# Shaping a nanobody against a LytR/AlgR response regulator

The target is a LytR/AlgR family response regulator transcription factor from Aquimarina, or possibly one domain of it. The site lies mostly on strands, where hydrophobic and small polar side chains sit alongside charged ones. All structures and binding outcomes here are computed predictions, and none comes from an assay.

Target sequence: MTQNHIFLKESSSTSKILVHIGNEHIAVDINDIIKCEADGNYSLFTASNKSTYLVSKSLKYYEGLLSKKGFFRANRSTLININQIHSIYKKEAITLSNKERIVVSIRNKPKLIELIKSLS

Starting nanobody (VHH): EVQLVESGGGLVQPGRSLTLSCAASGFTDYEDFSGWYRQAPGKQRELVAAITRGGAVYADSVKGRFTISRDNAKNSIYLQMNSLRPEDTALYYCARIDQSGRGSIKKVWGQGTQVTVSS

The predicted pose of the binder on its target:
């Protein structure tokens, strides 16, 4: 039975991830996520409809999962969705679609410069 | 201006129960993130329980003993703590997200209420 393999592969390369909340896995559309923030061993996802999800894996885990899917680590506590960037101020701050301003850490400024080049 | 005020802490014996309350004012969205955190001396602040639109989350150390709830009519968040243990001794903080400000969305913290569990 190899067709299930094909469907899973196509689904996993697109727009949804499963996150663990309470006793459920919830399918969350990546395109709706504005940012993910560290909260100890948890991550707090903020979505475009102001909903939040507190999920039981660290920001480091989600950086590994989501950086291939259009997310950018701005600083030690914040991972942002590139598709939710409204503007970038110089090489130091990102304004998101919810009007929030995220300061990019000095360590991540070279990657911000690469990001700006890739979007231009 | 947003404000959070915790109450209900105290000294209790192991095995007993305690209810913490957190009164909120000034928030524009009372149905999003609400959480309880605790900090024991010499340790980092840790999540105890949270309610988000995605559901309730509990730290493993309190599952089955603690219950978080919310009363939107009273703008209040509660933590029911049953079967208390000495390890639950900590300063307990209420947290919510203030989404009304420009430029930044961040957690707002209360002053904390002390819970001490000892014989």
């Amino acid at each position: 039975m190899t067709q299930n393999h094909i469907f899973l592969k196509e689904s996993s390369s697109t727009s949804k991830i499963l996150v663990h909340i309470g006793n459920e896995h919830i399918a969350v559309d990546i395109n709706d996520i504005i940012k993910c923030e560290a909260d100890g061993n948890y991550s707090l996802f903020t979505a475009s409809n102001k909903s939040t999800y507190l999920v039981s894996k660290s920001l480091k885990y989600y950086e590994g999962l989501l950086s291939k899917k259009g997310f950018f680590r701005a600083n030690r506590s914040t991972l942002i969705n590139i598709n939710q960037i409204h503007s970038i101020y110089k090489k130091e701050a990102i304004t998101l679609s919810n009007k929030e301003r995220i300061v990019v850490s000095i360590r991540n400024k070279p990657k911000l410069i690469e990001l700006i080049k890739s979007l231009s | 201006e947003v404000q959070l005020v915790e109450s209900g802490g105290g000294l209790v014996q192991p095995g007993r129960s305690l209810t913490l309350s957190c009164a909120a004012s000034g928030f524009t969205d009372y149905e999003d993130f609400s959480g309880w955190y605790r900090q024991a001396p010499g340790k980092q602040r840790e999540l105890v329980a949270a309610i988000t639109r995605g559901g309730a989350v509990y730290a493993d150390s309190v599952k089955g003993r603690f219950t978080i709830s919310r009363d939107n009519a009273k703008n209040s968040i509660y933590l029911q703590m049953n079967s208390l243990r000495p390890e639950d001794t900590a300063l307990y903080y209420c947290a919510r997200i203030d989404q009304s400000g420009r430029g930044s969305i961040k957690k707002v913290w209360g002053q904390g209420t002390q819970v001490t569990v000892s014989s």

Residues are numbered sequentially along each chain, not by an antibody scheme. Initially, binder Phe33 rests on target Leu44, binder Leu47 and Val57 cover target Tyr42 and Leu54, and binder Tyr37 and Lys107 engage target Asp39. Each variant is made from the best design so far, the parent sequence, and replaces it only if predicted to be better.

## 1. Q99E

In the Q99E variant, the binder's predicted hold on the target is weaker. Gln99 in CDR3 lies against target Lys50, so glutamate might seem a natural partner. The variant cannot be placed reliably on the target, however, and no contacts are available to explain the loss.

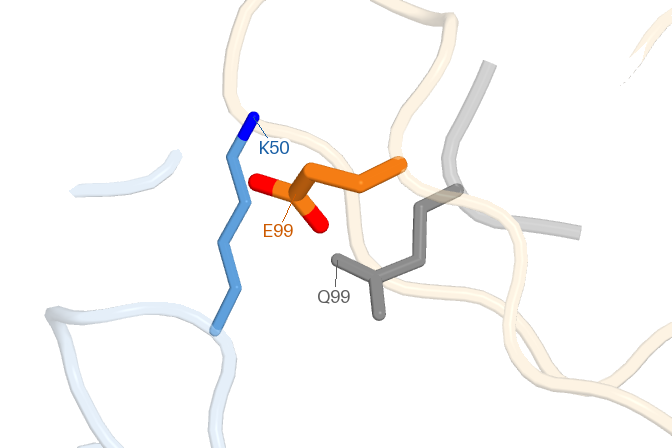
Close-up of Q99E, with the old side chain gray, the new one orange and target Lys50 blue. These views use one predicted model apiece and draw its polar contacts as dashes; the text counts only contacts that most of the models share.

## 2. F33Y and K107G

Grafting F33Y and K107G onto the parent sequence greatly loosens its predicted grip. The first swap adds a hydroxyl to the CDR1 ring on target Leu44, and the second removes CDR3's salt bridge to target Asp39. No dependable binding arrangement emerges, and either swap could be responsible.

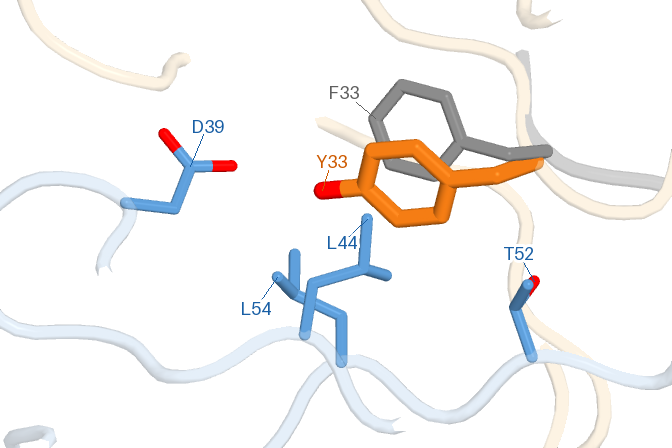
F33Y, overlaid on the earlier design's pose, with target Asp39, Leu44, Thr52 and Leu54.

## 3. D32Q

Once D32Q is introduced, the modelled interaction persists essentially unaltered. Asp32 in CDR1 hydrogen-bonds to the backbone and side chain of target Thr52, which glutamine only grazes. New contacts may compensate, including a hydrogen bond from the backbone of binder Phe33 to that threonine.

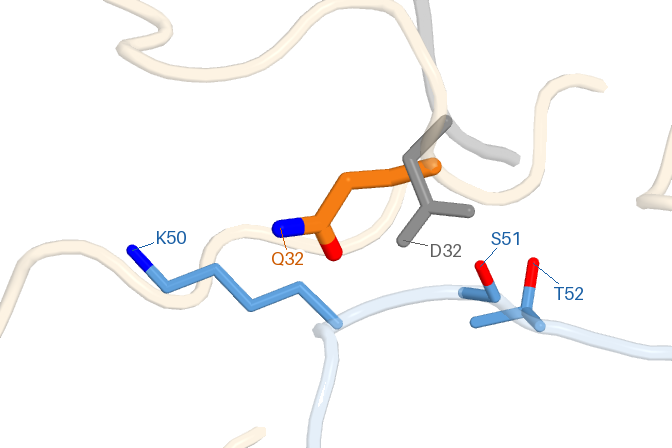
D32Q with target Lys50, Ser51 and Thr52.

## 4. I105H

With I105H in place, the binder is predicted to outbind the parent sequence. Ile105 in CDR3 leans on target Glu100, while histidine also reaches target Asn98. Its polar ring probably suits these polar neighbours better than a hydrocarbon does. The swap is carried forward.

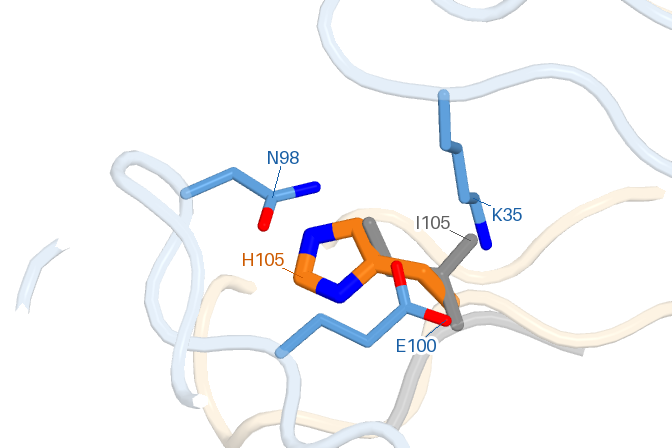
I105H with target Lys35, Asn98 and Glu100.

## 5. G103H

For the G103H variant, computed binding is on par with that of the parent sequence. Gly103 in CDR3 skims target Lys99, Glu100 and Arg101, and histidine merely brushes that arginine. The added ring finds no real partner, and glycine stays.

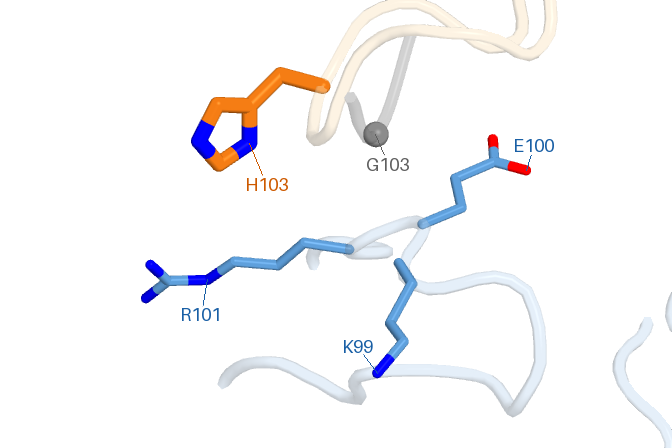
G103H with target Lys99, Glu100 and Arg101.

## 6. T52Y and G54S

In the variant with T52Y and G54S, the predicted hold is far weaker. In CDR2, binder Thr52 sits against target Thr52, whereas tyrosine meets target Ile21. Binder position 54 remains peripheral, and binder Arg53 loses a hydrogen bond to target Ser51. Added bulk may displace the loop, though the two swaps cannot be separated.

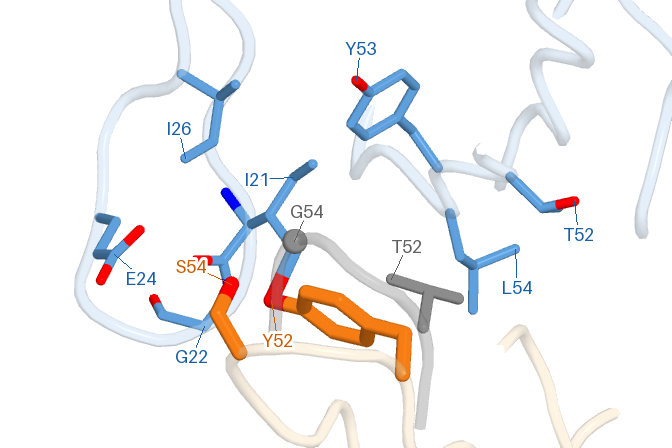
T52Y and G54S with target residues including Ile21, Glu24 and Thr52.

## 7. H105R

Grafting H105R onto the parent sequence loosens its modelled grip. Arginine leaves target Asn98 and hydrogen-bonds to target Thr46 and Thr52, but brings positive charge close to target Lys35. Contacts with target Lys50 and Ser51 also disappear. Repulsion and these losses plausibly outweigh the new bonds.

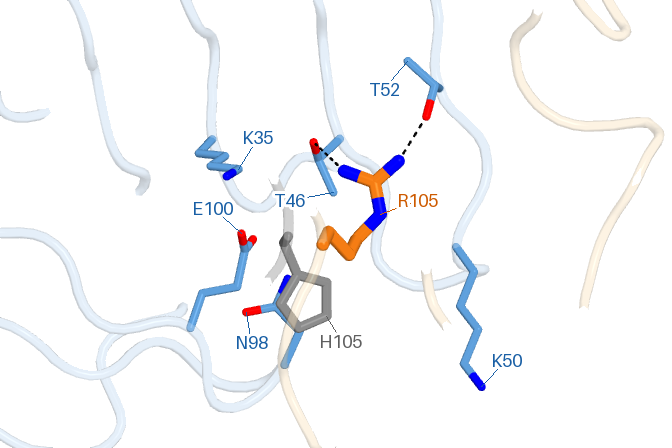
H105R with target residues including Lys35, Thr46, Thr52 and Glu100.

## 8. Y58P

Once Y58P is introduced, the predicted interaction weakens. Both residues at this CDR2 position make only glancing contact with target Tyr42, and the backbone of binder Asp60 even gains a hydrogen bond to it. The contacts do not explain the decline, although proline may strain the binder's backbone.

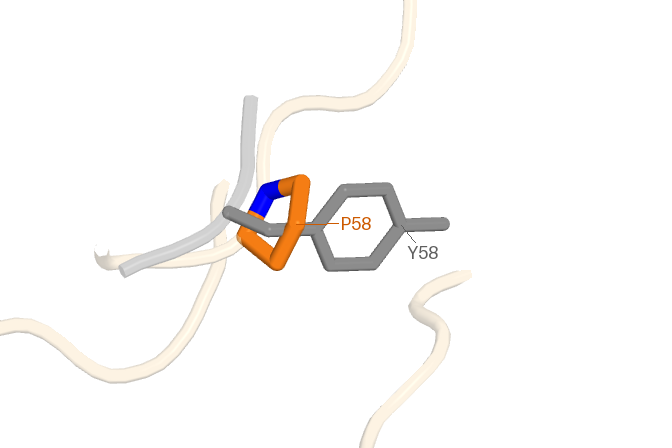
Y58P, with no target residue near enough to be drawn.

## 9. G54I and Y58L

With G54I and Y58L in place, the binder is expected to roughly match the parent sequence. Isoleucine settles against target Ile21 and Tyr53, where glycine offered little, while leucine remains at the fringe. Binder Thr52 and Arg53 lose contacts with target Thr52 and Ser51, so gains and losses may cancel. Neither swap is kept.

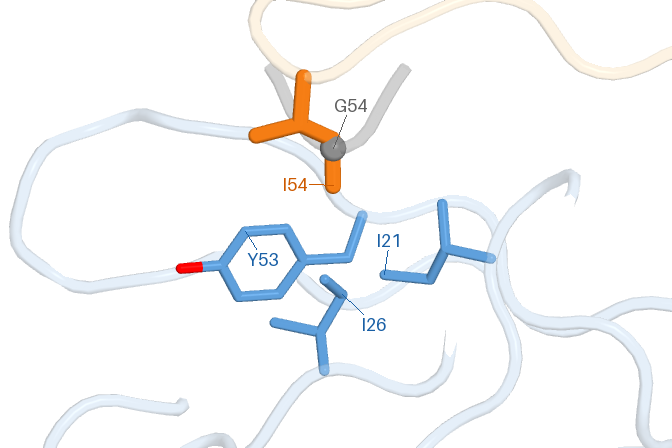
G54I with target Ile21, Ile26 and Tyr53.

## 10. T52I

For the T52I variant, computed binding is weaker than that of the parent sequence. Isoleucine keeps threonine's branching but is larger and lacks the hydroxyl. It contacts target Ile21 instead of Thr52, and packing against target Lys50 and Ser51 is lost elsewhere, suggesting that the smaller residue lets the loops sit closer.

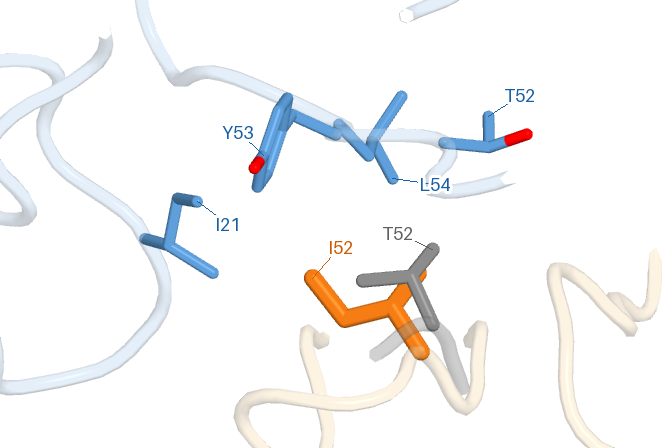
T52I with target Ile21, Thr52, Tyr53 and Leu54.

## 11. F33Q

In the F33Q variant, the predicted hold is much weaker. A flexible amide replaces the ring lying on target Leu44, and the binder no longer has a well-defined placement. That leucine probably needs a nonpolar partner.

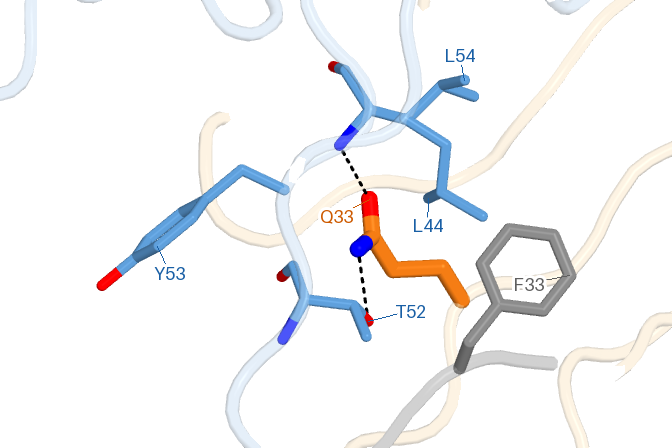
F33Q with target Leu44, Thr52, Tyr53 and Leu54.

## 12. D32P

Grafting D32P onto the parent sequence improves its predicted grip. Proline gives up aspartate's contacts with target Ser51 and Thr52 and makes no lasting ones itself. Elsewhere, binder Lys106 gains a salt bridge to target Glu100, and binder Thr52 shifts from target Thr52 to Leu54. The benefit may be indirect, through the shape of CDR1. Pro32 joins the parent sequence.

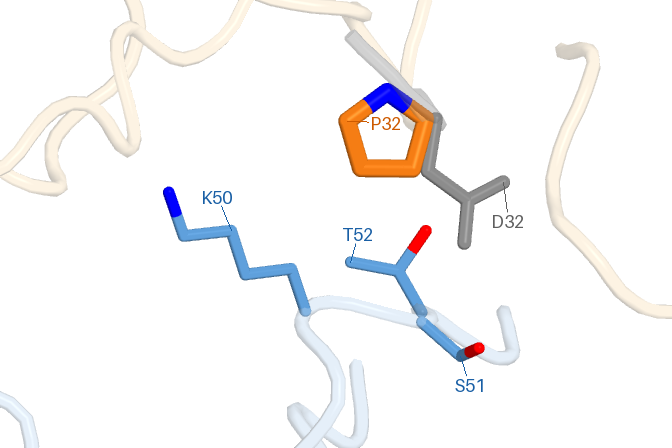
D32P with target Lys50, Ser51 and Thr52.

## 13. F33Y

Once F33Y is introduced alone, the modelled interaction weakens sharply. Phenylalanine touches target Leu44 and Thr52, but tyrosine keeps only the leucine. Hydrogen bonds to target Lys50, Thr52 and Asn98 vanish elsewhere. As with glutamine, a polar group seems poorly tolerated here, even on an otherwise identical ring.

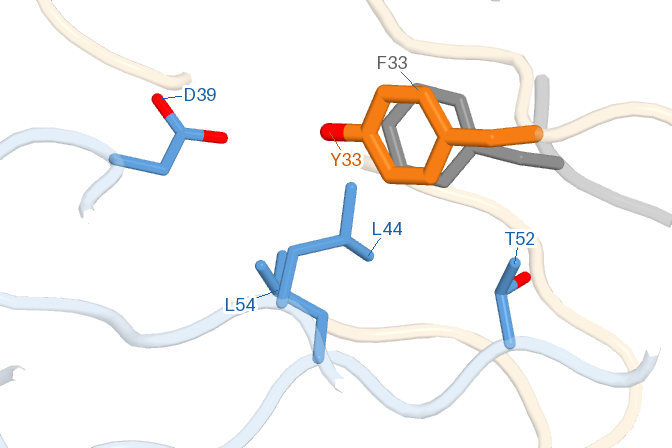
F33Y with target Asp39, Leu44, Thr52 and Leu54.

## 14. P32D and R53Y

With P32D and R53Y in place, the binder is predicted to outbind the parent sequence. The restored Asp32 regains its contacts with target Ser51 and Thr52. In CDR2, tyrosine loses arginine's hydrogen bond to target Ser51 but still lies against it, keeps the backbone pairing with target Thr52, and adds contact with target Tyr53.

Both swaps are kept. This variant differs from variant 4 only by R53Y and ranks above it, which supports a benefit from the tyrosine, perhaps through aromatic packing.

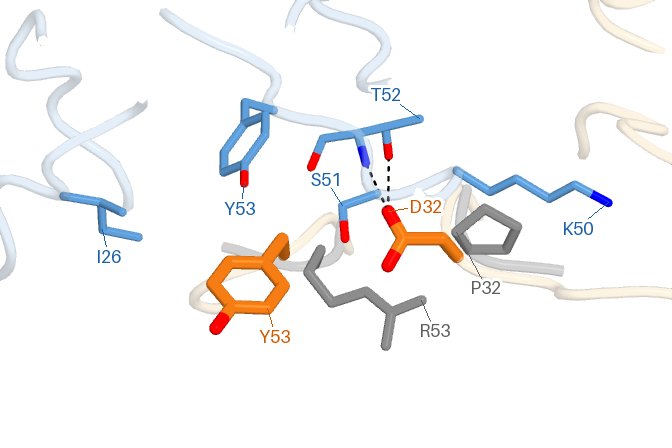
R53Y and P32D with target residues including Ser51, Thr52 and Tyr53.

## 15. G54F and K107D

For the variant with G54F and K107D, computed binding is far weaker than that of the parent sequence. A large ring replaces glycine near target Ile21 and Ile26, and the salt-bridge partner of target Asp39 becomes negative. Crowding and repulsion are both plausible, but the modelled complex is too uncertain to distinguish them.

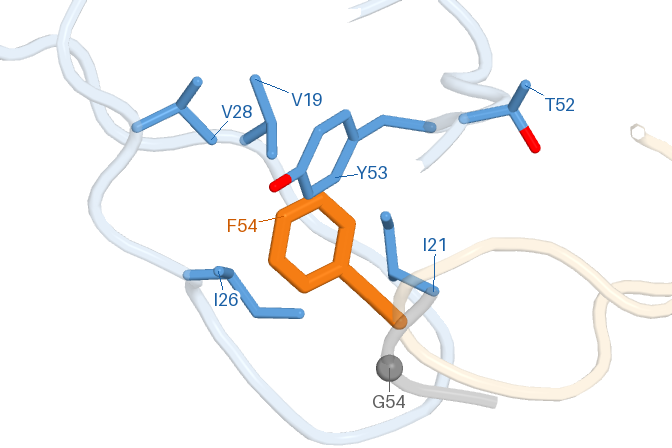
G54F, overlaid on the earlier design's pose, with target residues including Ile21, Ile26 and Tyr53.

## 16. T52A and H105Y

In the variant with T52A and H105Y, the predicted hold is much weaker. Alanine scarcely reaches target Thr52. Tyrosine preserves histidine's contacts with target Lys35 and Asn98 but loses Glu100, and binder Gln99 loses a backbone hydrogen bond to target Lys50. Both swaps remove contacts, so neither can be singled out.

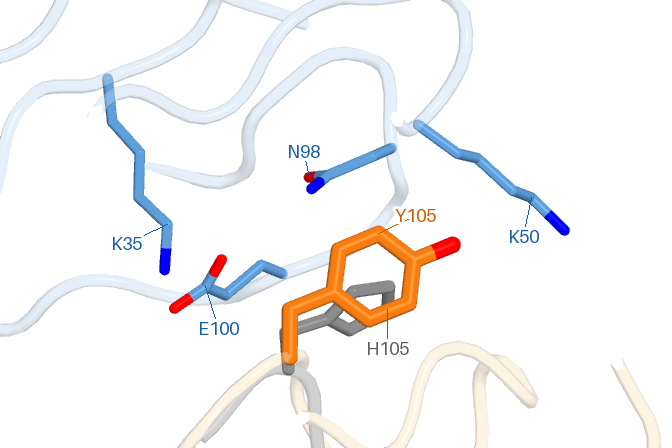
H105Y with target Lys35, Lys50, Asn98 and Glu100.

## 17. K106Y

Grafting K106Y onto the parent sequence loosens its modelled grip. Lys106 in CDR3 forms salt bridges with target Glu37 and Glu100, which apparently outweigh its closeness to target Lys35. Tyrosine finds no stable partner, and the backbone of binder His105 loses its hydrogen bond to target Lys35.

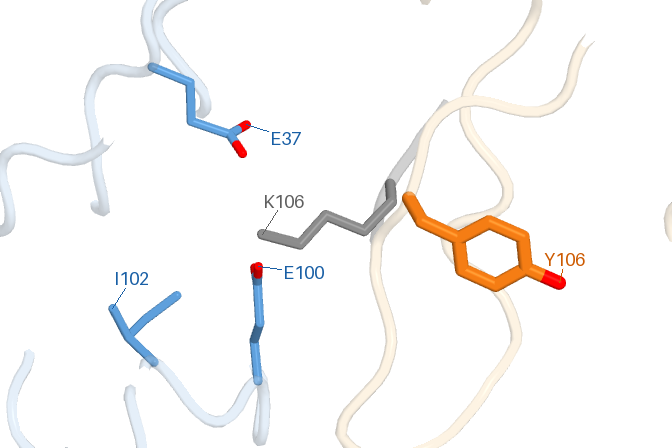
K106Y with target Glu37, Glu100 and Ile102.

## 18. T52I

Once T52I is introduced into the current parent sequence, the predicted interaction weakens greatly. Threonine rests against target Thr52, while the isoleucine variant has no trustworthy placement. The penalty exceeds that in variant 10, where binder position 53 was arginine, so a swap's cost may depend on its neighbours.

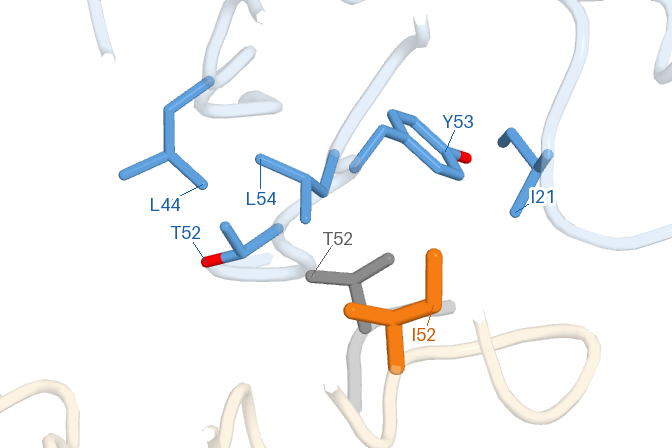
T52I with target Ile21, Leu44, Thr52, Tyr53 and Leu54.

## 19. T52Q

With T52Q in place, the binder is expected to fall far short of the parent sequence. Glutamine leaves target Thr52 for Ile21, Tyr53 and Leu54, hydrogen-bonding to that leucine's backbone. Meanwhile, binder Tyr53 loses its backbone pairing and its contact with target Tyr53, and binder Asp29 loses a salt bridge to target Lys50. The longer side chain seems to gain contacts at other residues' expense.

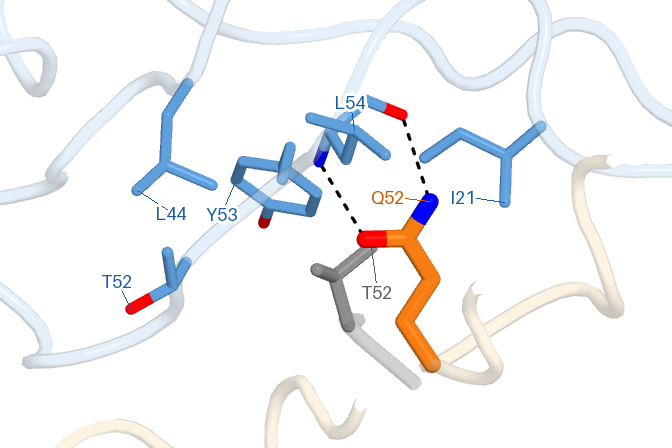
T52Q with target Ile21, Leu44, Thr52, Tyr53 and Leu54.

## What this target wants from a binder

The best design is variant 14, which differs from the start by I105H and R53Y. Its predicted binding is far better than the starting nanobody's, and its interface is modelled with confidence.

Final sequence: EVQLVESGGGLVQPGRSLTLSCAASGFTDYEDFSGWYRQAPGKQRELVAAITYGGAVYADSVKGRFTISRDNAKNSIYLQMNSLRPEDTALYYCARIDQSGRGSHKKVWGQGTQVTVSS

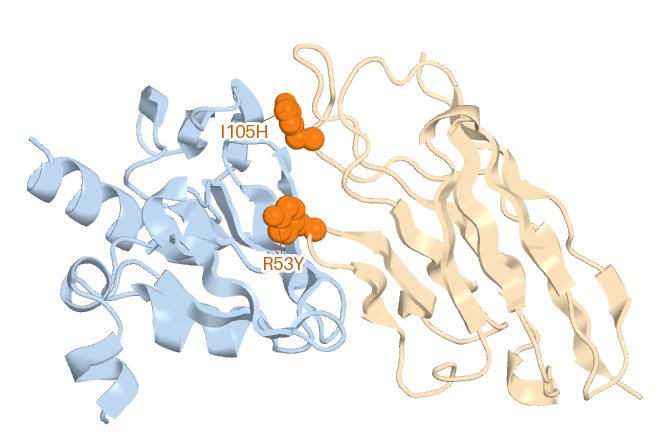
The whole final complex, with the target pale blue, the binder pale orange and side chains that differ from the start as orange spheres.

The predictions favor a nonpolar ring at binder position 33, against target Leu44, and a compact threonine at 52, against target Thr52. They prefer tyrosine at binder position 53, touching target Ser51 and Tyr53 while its backbone pairs with target Thr52. Binder position 32 is more permissive, accepting aspartate, glutamine or proline. Binder Tyr37, Leu47 and Val57 retain their starting contacts, but are never varied.

In CDR3, the predictions favor glutamine at 99 beside target Lys50, histidine at 105 beside target Asn98 and Glu100, and lysine at 106 bridging target Glu37 and Glu100. Binder Lys107 pairs with target Asp39 and seems worth keeping, although it is changed only alongside other swaps.

The predictions disfavor polar groups at binder position 33, larger side chains at 52, proline at 58, glutamate at 99, arginine at 105 and tyrosine at 106. Above all, they tend to favor designs that keep the binder's loops seated along target Lys50 to Tyr53.